The binder, an antibody Fv, covered a mostly helical surface of the addiction module toxin RelE from the Terrabacteria group. Nonpolar side chains lay there among lysines, an arginine and acidic residues, with a strand along one edge. All structures and outcomes described here came from computation, not from measurement.

Target sequence: MPEFQLVPSKRFEDDFRELPKKIQSQVLKALDRIKTDPYHGQKLRGVKIGQYRYRVGDYRIRYDIERLAIYLHVVRHRSEVYRK

Starting Fv, numbered sequentially along each chain: VH: QVQLVQSGAEVKKPGASVKVSCKASGYDFTSSDMNWVRQAPGQGLEWMGEINASSGKTYYDEKFQGRVTMTRDTSISTAYMELSRLRSDDTAVYYCARSTFLDPYSLDYWGQGTTVTVSS VL: DIQMTQSPSFLSASVGDRVTITCRASQSVEIFLAWYQQKPEKAPKRLIYKISSLSSGVPSRFSGSGSGTEFTLTISSLQPEDFATYYCQQSQSGPITFGQGTKLEIK

This is the structural model for those sequences.
Amino acid sequence: MPEFQLVPSKRFEDDFRELPKKIQSQVLKALDRIKTDPYHGQKLRGVKIGQYRYRVGDYRIRYDIERLAIYLHVVRHRSEVYRK
Amino acid sequence: QVQLVQSGAEVKKPGASVKVSCKASGYDFTSSDMNWVRQAPGQGLEWMGEINASSGKTYYDEKFQGRVTMTRDTSISTAYMELSRLRSDDTAVYYCARSTFLDPYSLDYWGQGTTVTVSS
Amino acid sequence: DIQMTQSPSFLSASVGDRVTITCRASQSVEIFLAWYQQKPEKAPKRLIYKISSLSSGVPSRFSGSGSGTEFTLTISSLQPEDFATYYCQQSQSGPITFGQGTKLEIK
Repeated sequence: MPEFQLVPSKRFEDDFRELPKKIQSQVLKALDRIKTDPYHGQKLRGVKIGQYRYRVGDYRIRYDIERLAIYLHVVRHRSEVYRK
Repeated sequence: QVQLVQSGAEVKKPGASVKVSCKASGYDFTSSDMNWVRQAPGQGLEWMGEINASSGKTYYDEKFQGRVTMTRDTSISTAYMELSRLRSDDTAVYYCARSTFLDPYSLDYWGQGTTVTVSS
Repeated sequence: DIQMTQSPSFLSASVGDRVTITCRASQSVEIFLAWYQQKPEKAPKRLIYKISSLSSGVPSRFSGSGSGTEFTLTISSLQPEDFATYYCQQSQSGPITFGQGTKLEIK
């Protein structure tokens, strides 16, 4: 099986550091699952960046897959209206 | 290959200060935190504080607040720990150790240690 | 601060033995739990992080388990190079804290 590598952006790291510790724990477990099977995430239509979304409670991880790299863009609460 | 190389052993008198350096190589210095941990002779590990290598923001254990200053110079990938008003119970080996949020703030690589001896 | 208490503090065992070291936290540390090995006059070496993830190059005879406030490090078949002091560590809350250590010696 190919082994994927997580490539977090600076913004993802900043988002992560501001999460409650309980949510940080859940996000890290989700990242293990994403690394194992990145195509299990929901593929979004009509977006060019962050085409995959993975749910973690009330939070969403947005990422893209390029070859064997998983580019982590943001982790945001579902209620946030403005996304990049 | 990740490496953390610390400055050499120091002998100090009570009341003096010591500044230990930790030069990092083999990774992006600004993508991590640098931690300082000490170990008195025959004793366990004691975390002193951390510095975010990118921002320079620090967080110290309360026991060292007011006596410790952690800094870094990103141009030479080097972190520093300065401990002031030294006393004999500050005699210990001082380690730098790297952490990242992905390993969730565990200490994956350690320097070789710097022995600081405080005696009159 | 979160207090980390290891048991036993001292352990004597023979090559080939199975060894278990326990670490208890004064409050839940979630997955923010790591284990370190330290040999005399050497820096600690991380063995395990996130409770059960082996660091690169660590032999598979080492394993970690547990949840919440109670965690174990297991060495399934002791080798001569495993005689060392072992520390658990939490990074969940407040200052990073370590257990007091478990010294593992040859019987």

In the starting model, heavy-chain CDR-H3 lay against target P8, F12, E13, F16 and L28, and light-chain CDR-L1 covered target K21, S25 and L28. Salt bridges joined heavy-chain D33 to target R17 and light-chain K50 to target D32. Each design was made from, and compared with, the best sequence up to that point, termed the parent sequence.

## Design 1

Binding was modelled for heavy-chain F101->L + light-chain F32->Q, which hurt it severely. Heavy-chain F101 had rested against target P8, F12, E13 and F16, and light-chain F32 against target K21. With both rings removed, no reliable complex was obtained, and the contribution of each mutation could not be separated.

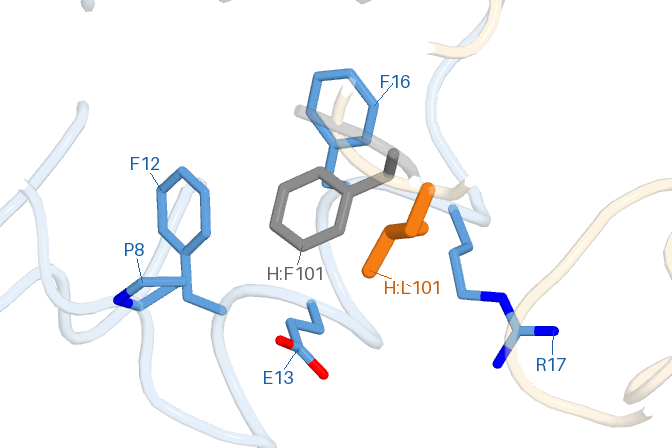
Heavy-chain F101->L, with the old side chain in gray, the new one in orange, and target P8, F12, E13, F16 and R17 in blue. Here and below, any dashes link polar atoms that lie close in one sampled model; the description keeps to bonds found in a majority of the models.

## Design 2

The predicted outcome for heavy-chain F101->Y + P104->M, relative to the parent sequence, was a large loss. Tyrosine added a hydroxyl to the ring beside target F12 and F16, while methionine replaced the proline lying on target L28. Burying a polar group or loosening CDR-H3 may have been costly, but the binder's placement was too uncertain to tell.

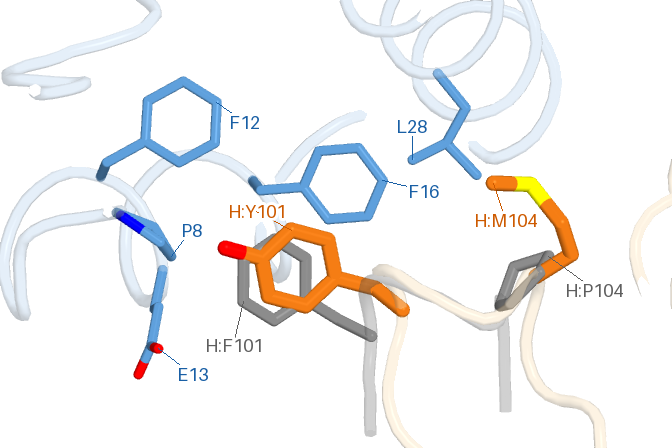
Heavy-chain F101->Y + P104->M with target P8, F12, E13, F16 and L28.

## Design 3

With heavy-chain Y105->F + light-chain V29->I, computed affinity fell far below that of the parent sequence. Heavy-chain Y105 had only grazed target F16, R17, K21 and Q24, and light-chain V29 had made no consistent contact. Although both mutations were conservative, the complex could not be modelled with confidence, a result the earlier contacts did not explain.

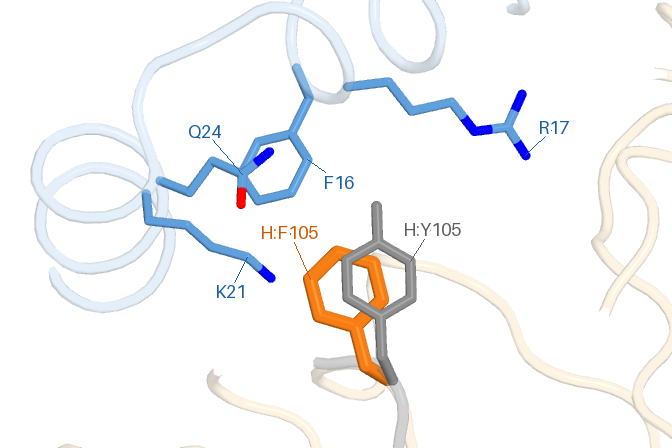
Heavy-chain Y105->F with target F16, R17, K21 and Q24.

## Design 4

Variant heavy-chain F101->L behaved in prediction as a badly compromised binder. This mutation alone left the Fv without a well-defined position. Leucine kept the site nonpolar, so hydrophobicity alone was apparently insufficient to replace the ring's fit against target P8, F12, E13 and F16.

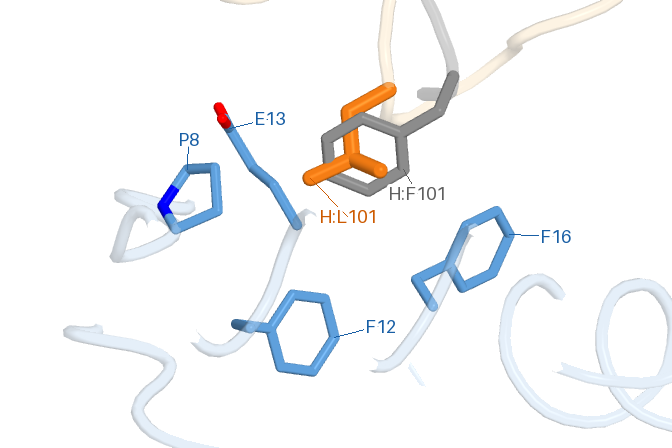
Heavy-chain F101->L beside target P8, F12, E13 and F16.

## Design 5

Binding was computed for heavy-chain F101->A + light-chain E30->W, which weakened it greatly. Alanine removed most of the side chain that had covered target F12 and F16, while tryptophan put bulk where glutamate had skimmed target K22 and S25. Either could have contributed, and no dependable structure emerged to distinguish them.

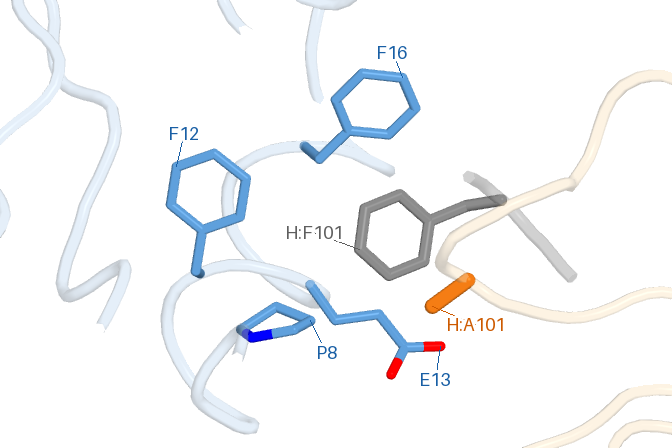
Heavy-chain F101->A, overlaid on the parent's pose, with target P8, F12, E13 and F16.

## Design 6

Against the parent sequence, the predicted outcome for heavy-chain F101->I + light-chain E30->D was a large gain. Heavy-chain I101 kept contact with target F12, E13 and F16 and exchanged P8 for R17. Light-chain D30 formed a hydrogen bond to target S25, which the longer glutamate had only brushed.

Isoleucine branches nearer the backbone than leucine and may have suited this helix better, although neither mutation was tested alone. Both were carried forward in the new parent sequence.

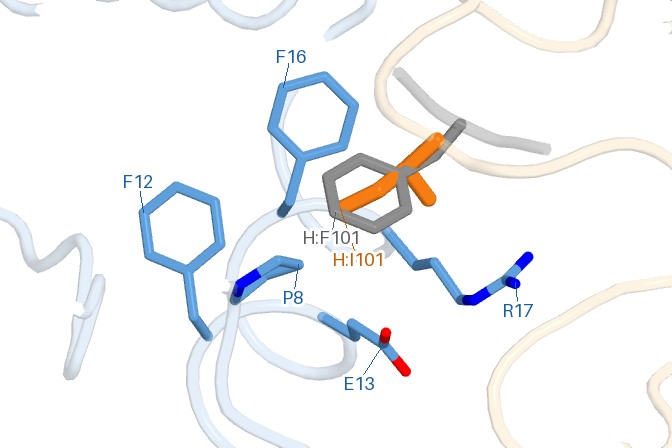
Heavy-chain F101->I with target P8, F12, E13, F16 and R17.

## Design 7

With heavy-chain N52->D + L102->M, predicted affinity was sharply diminished. Heavy-chain position 52, in CDR-H2, stayed at the fringe of target R17 despite its new charge, while heavy-chain M102 met target F12 instead of P8. Heavy-chain I101 lost target F12, and heavy-chain T30 lost its hydrogen bond to target K10. A new salt bridge from light-chain D30 to target K29 apparently did not compensate.

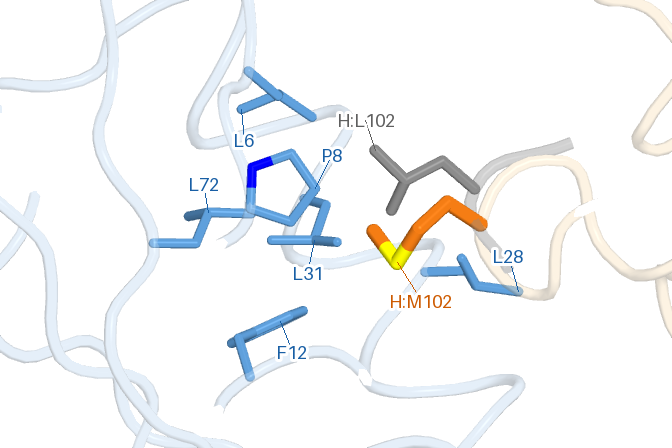
Heavy-chain L102->M with target L6, P8, F12, L28, L31 and L72.

## Design 8

Variant heavy-chain S31->R + light-chain F32->G was modelled as a much weaker binder. Where serine had hardly reached the target, heavy-chain R31 lay against target K10, hydrogen-bonded to the backbone of P8 and formed a salt bridge with E13. Light-chain G32, however, lost the ring's contacts with target K21 and S25.

Heavy-chain L102 and Y105 gained contacts, but heavy-chain I101 left target F12 and F16, and heavy-chain T30 released target K10. The losses seem to have outweighed the additions.

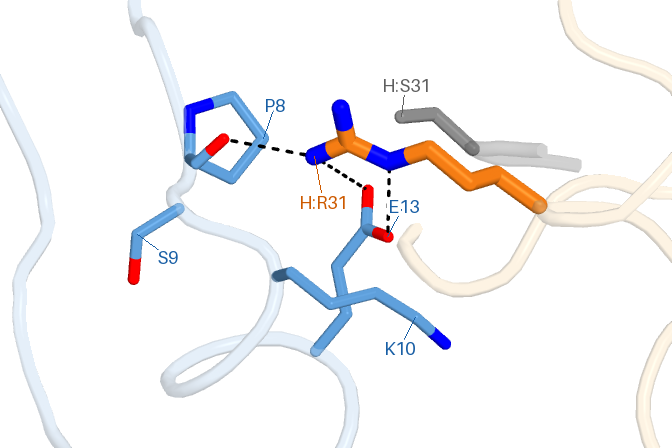
Heavy-chain S31->R with target P8, S9, K10 and E13.

## Design 9

Binding was predicted for light-chain F32->E, which impaired it severely. The ring had lain on target K21 and S25. Glutamate could in principle pair with the lysine, yet no credible complex resulted, suggesting that nonpolar contact with the lysine's hydrocarbon stem mattered more here than opposite charge.

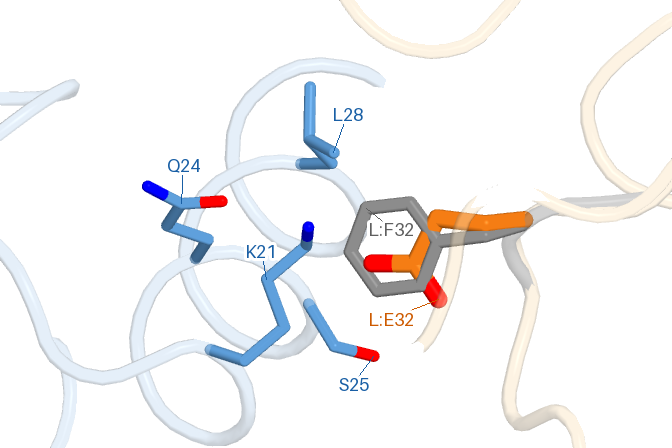
Light-chain F32->E, overlaid on the parent's pose, with target K21, Q24, S25 and L28.

## Design 10

The computed outcome for heavy-chain L102->Y was a large loss relative to the parent sequence. Tyrosine retained target P8 and added packing and a hydrogen bond with target E13, but heavy-chain I101 lost target F12. The larger side chain may have gained its contacts by unsettling its neighbour.

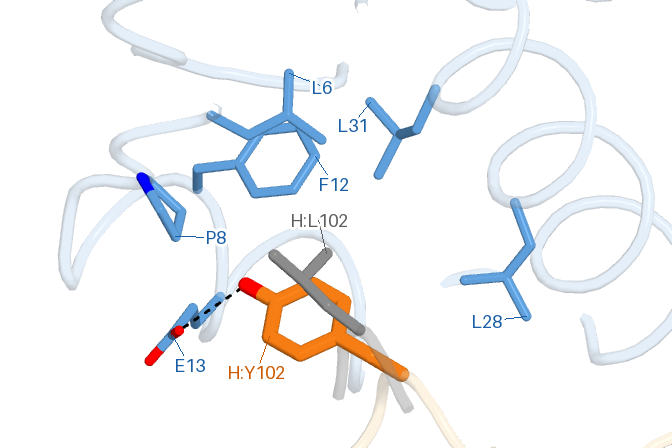
Heavy-chain L102->Y with target L6, P8, F12, E13, L28 and L31.

## Design 11

With light-chain F32->Y + Q92->W, expected affinity dropped below that of the parent sequence. Tyrosine still covered target K21 and S25 and added a hydrogen bond to the K21 backbone. Tryptophan, in CDR-L3, preserved a backbone hydrogen bond to target K21 and added packing against K21 and K22. These richer contacts did not account for the decline.

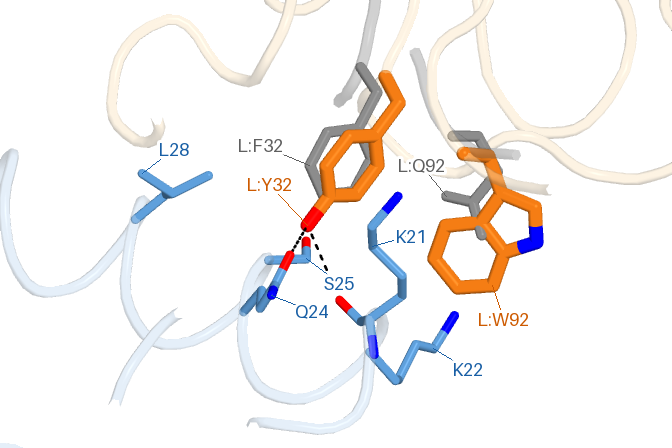
Light-chain F32->Y + Q92->W with target K21, K22, Q24, S25 and L28.

## Design 12

Variant light-chain F32->Y behaved as a far poorer binder in prediction. Packing against target K21 and S25 persisted, and light-chain D30 gained a salt bridge to target K29, so the contacts offered no clear cause. The hydroxyl, here without a hydrogen bond to the target, may have been costly to bury. The smaller loss in design 11 suggested that light-chain W92 had partly offset this mutation.

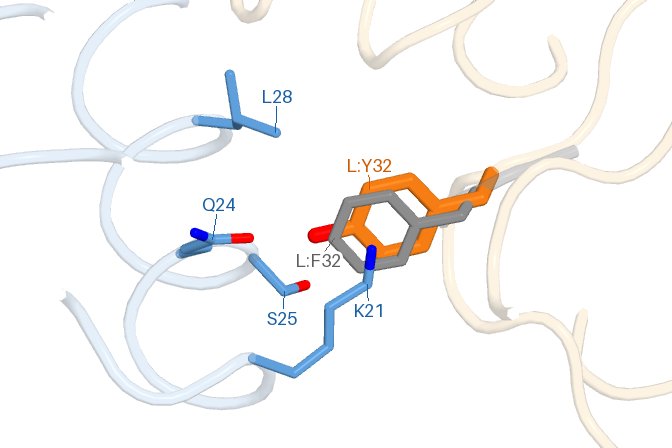
Light-chain F32->Y with target K21, Q24, S25 and L28.

## Design 13

Binding was modelled for heavy-chain Y105->E, which reduced it. This CDR-H3 position traded aromatic packing against target F16 for a salt bridge with target K21, and light-chain Q92 lost its backbone hydrogen bond to that lysine. The ion pair was apparently worth less than the interactions it displaced.

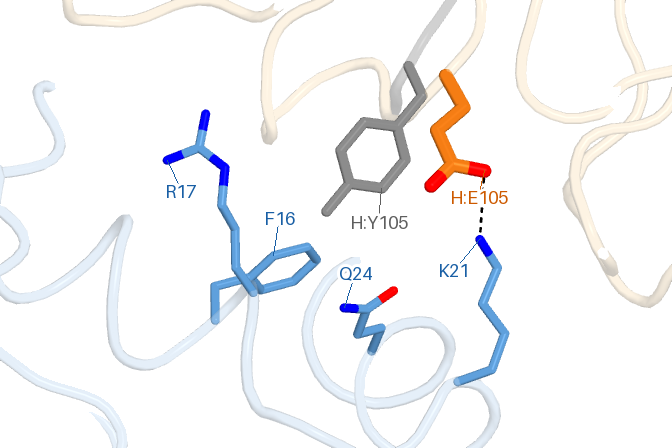
Heavy-chain Y105->E with target F16, R17, K21 and Q24.

## Design 14

Compared with the parent sequence, the predicted outcome for heavy-chain D33->Y + A53->P was a loss. Tyrosine replaced the CDR-H1 salt bridge to target R17 with a glancing contact, and heavy-chain I101 also lost that arginine. Heavy-chain position 53 had no stable contact before or after. The missing charge was a plausible cause, although proline might also have altered CDR-H2.

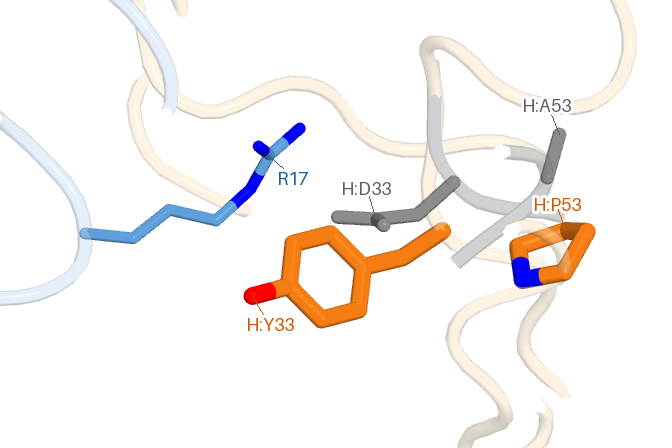
Heavy-chain D33->Y + A53->P with target R17.

## Design 15

With heavy-chain S31->W + L102->T, computed affinity declined steeply. A bulky ring replaced the serine at the margin of target K10 and E13, and a smaller, polar residue replaced the leucine on target P8. The binder could not be placed reliably, leaving crowding and lost nonpolar contact as possible explanations.

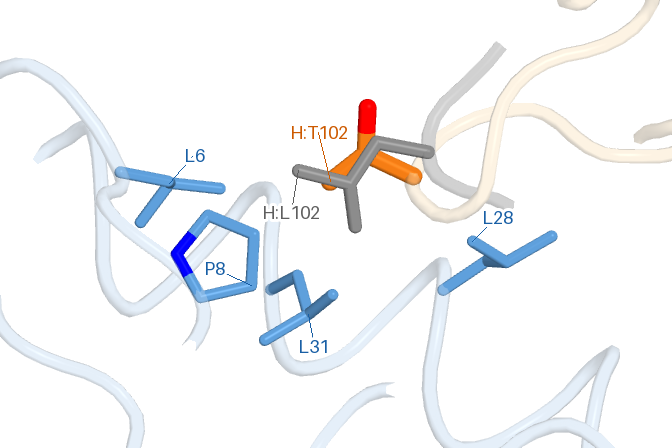
Heavy-chain L102->T with target L6, P8, L28 and L31.

## Design 16

Variant heavy-chain D33->T was predicted to be a severely compromised binder. Neutral threonine gave up the salt bridge to target R17, and light-chain I31 lost target S25. Heavy-chain Y105 gained contacts with target K21 and Q24, and light-chain D30 paired with target K29, without rescuing the design. This single mutation supported the inference that the arginine needed an acidic partner here.

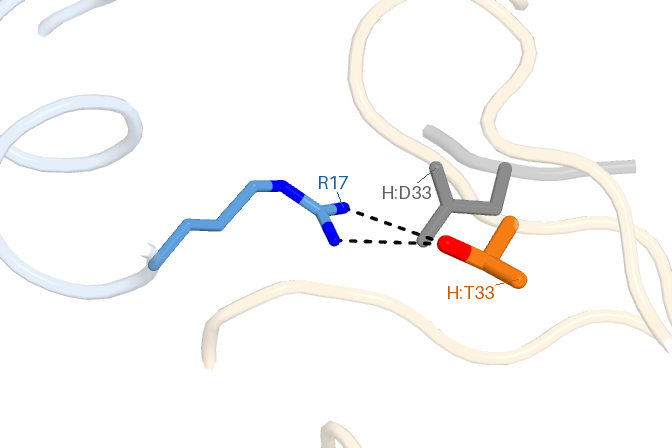
Heavy-chain D33->T with target R17.

## Design 17

Binding was computed for light-chain I96->Q, which helped it. Neither residue at this CDR-L3 position made persistent contact with the target, so the contacts did not explain the gain. An indirect effect on loop shape or chain pairing was possible. The mutation was carried into the parent sequence.

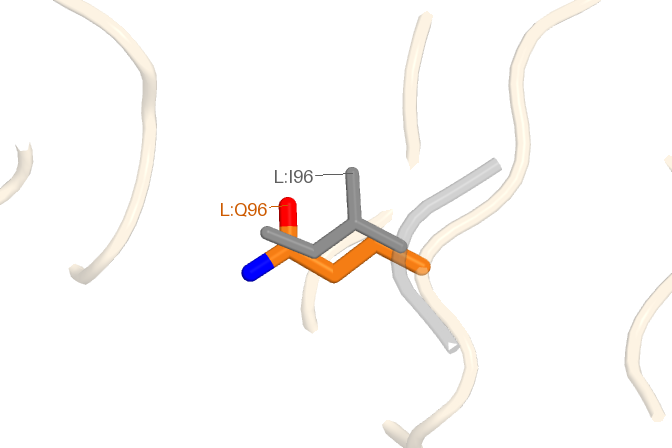
Light-chain I96->Q, with no target residue near enough to be drawn.

## Design 18

The predicted outcome for heavy-chain P104->G + light-chain G94->K was a gain over the parent sequence. Glycine largely relinquished the proline's contact with target L28, while light-chain F32 and K50 now packed against that leucine and heavy-chain Y105 hydrogen-bonded to target Q24. Light-chain position 94 remained without steady contact. Removing the proline may have let neighbouring residues settle closer, but the two mutations were not separated. Both were retained.

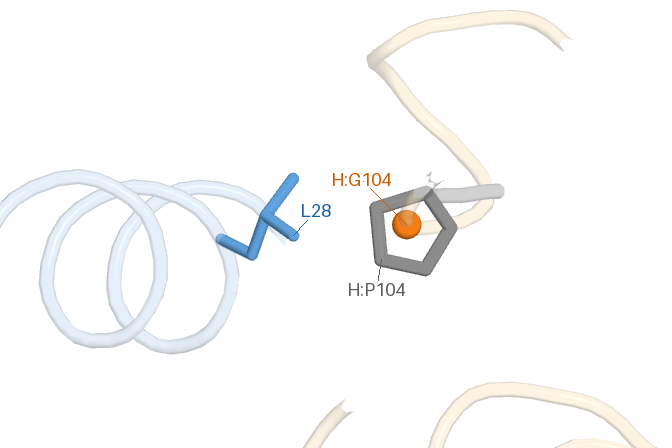
Heavy-chain P104->G with target L28.

## Preferences of the RelE surface

Design 18 was the best overall, with predicted binding far better than that of the starting Fv. It carried heavy-chain F101->I + P104->G and light-chain E30->D + G94->K + I96->Q, and its interface was modelled with confidence.

Final sequence: VH: QVQLVQSGAEVKKPGASVKVSCKASGYDFTSSDMNWVRQAPGQGLEWMGEINASSGKTYYDEKFQGRVTMTRDTSISTAYMELSRLRSDDTAVYYCARSTILDGYSLDYWGQGTTVTVSS VL: DIQMTQSPSFLSASVGDRVTITCRASQSVDIFLAWYQQKPEKAPKRLIYKISSLSSGVPSRFSGSGSGTEFTLTISSLQPEDFATYYCQQSQSKPQTFGQGTKLEIK

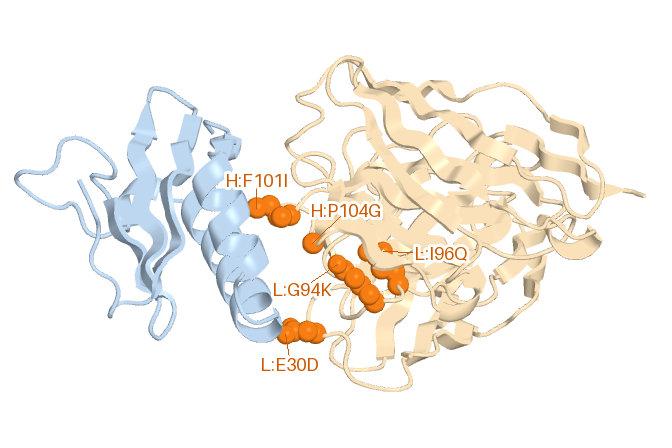
The whole final complex, with the target in pale blue, the binder in pale orange and side chains differing from the start as orange spheres.

The predictions favored a closely fitted nonpolar centre. Heavy-chain I101 lay on target F12, E13, F16 and R17, flanked by heavy-chain L102 on target P8 and the aromatic heavy-chain Y105 on target F16 and Q24. Light-chain F32 spanned target K21, Q24, S25 and L28, and phenylalanine was preferred there to both tyrosine and glutamate.

Around this centre, the favored design placed complementary polar groups. Acidic heavy-chain D33 opposite target R17 had the most direct support, and the short light-chain D30 hydrogen-bonded to target S25, against which light-chain I31 also packed. Heavy-chain D28 and T30 engaged target K10, light-chain K50 paired with target D32, and light-chain S91 and Q92 made backbone hydrogen bonds to target K21, although none of these five was mutated alone.

The predictions argued against leucine at heavy-chain 101, tyrosine at heavy-chain 102, removal of the charge at heavy-chain 33, and replacement of the rings near target K21 with glutamate. Designs that added contacts while disturbing the packing of heavy-chain I101 also fared poorly, so the models appeared to reward fit at the centre over extra contacts at the rim.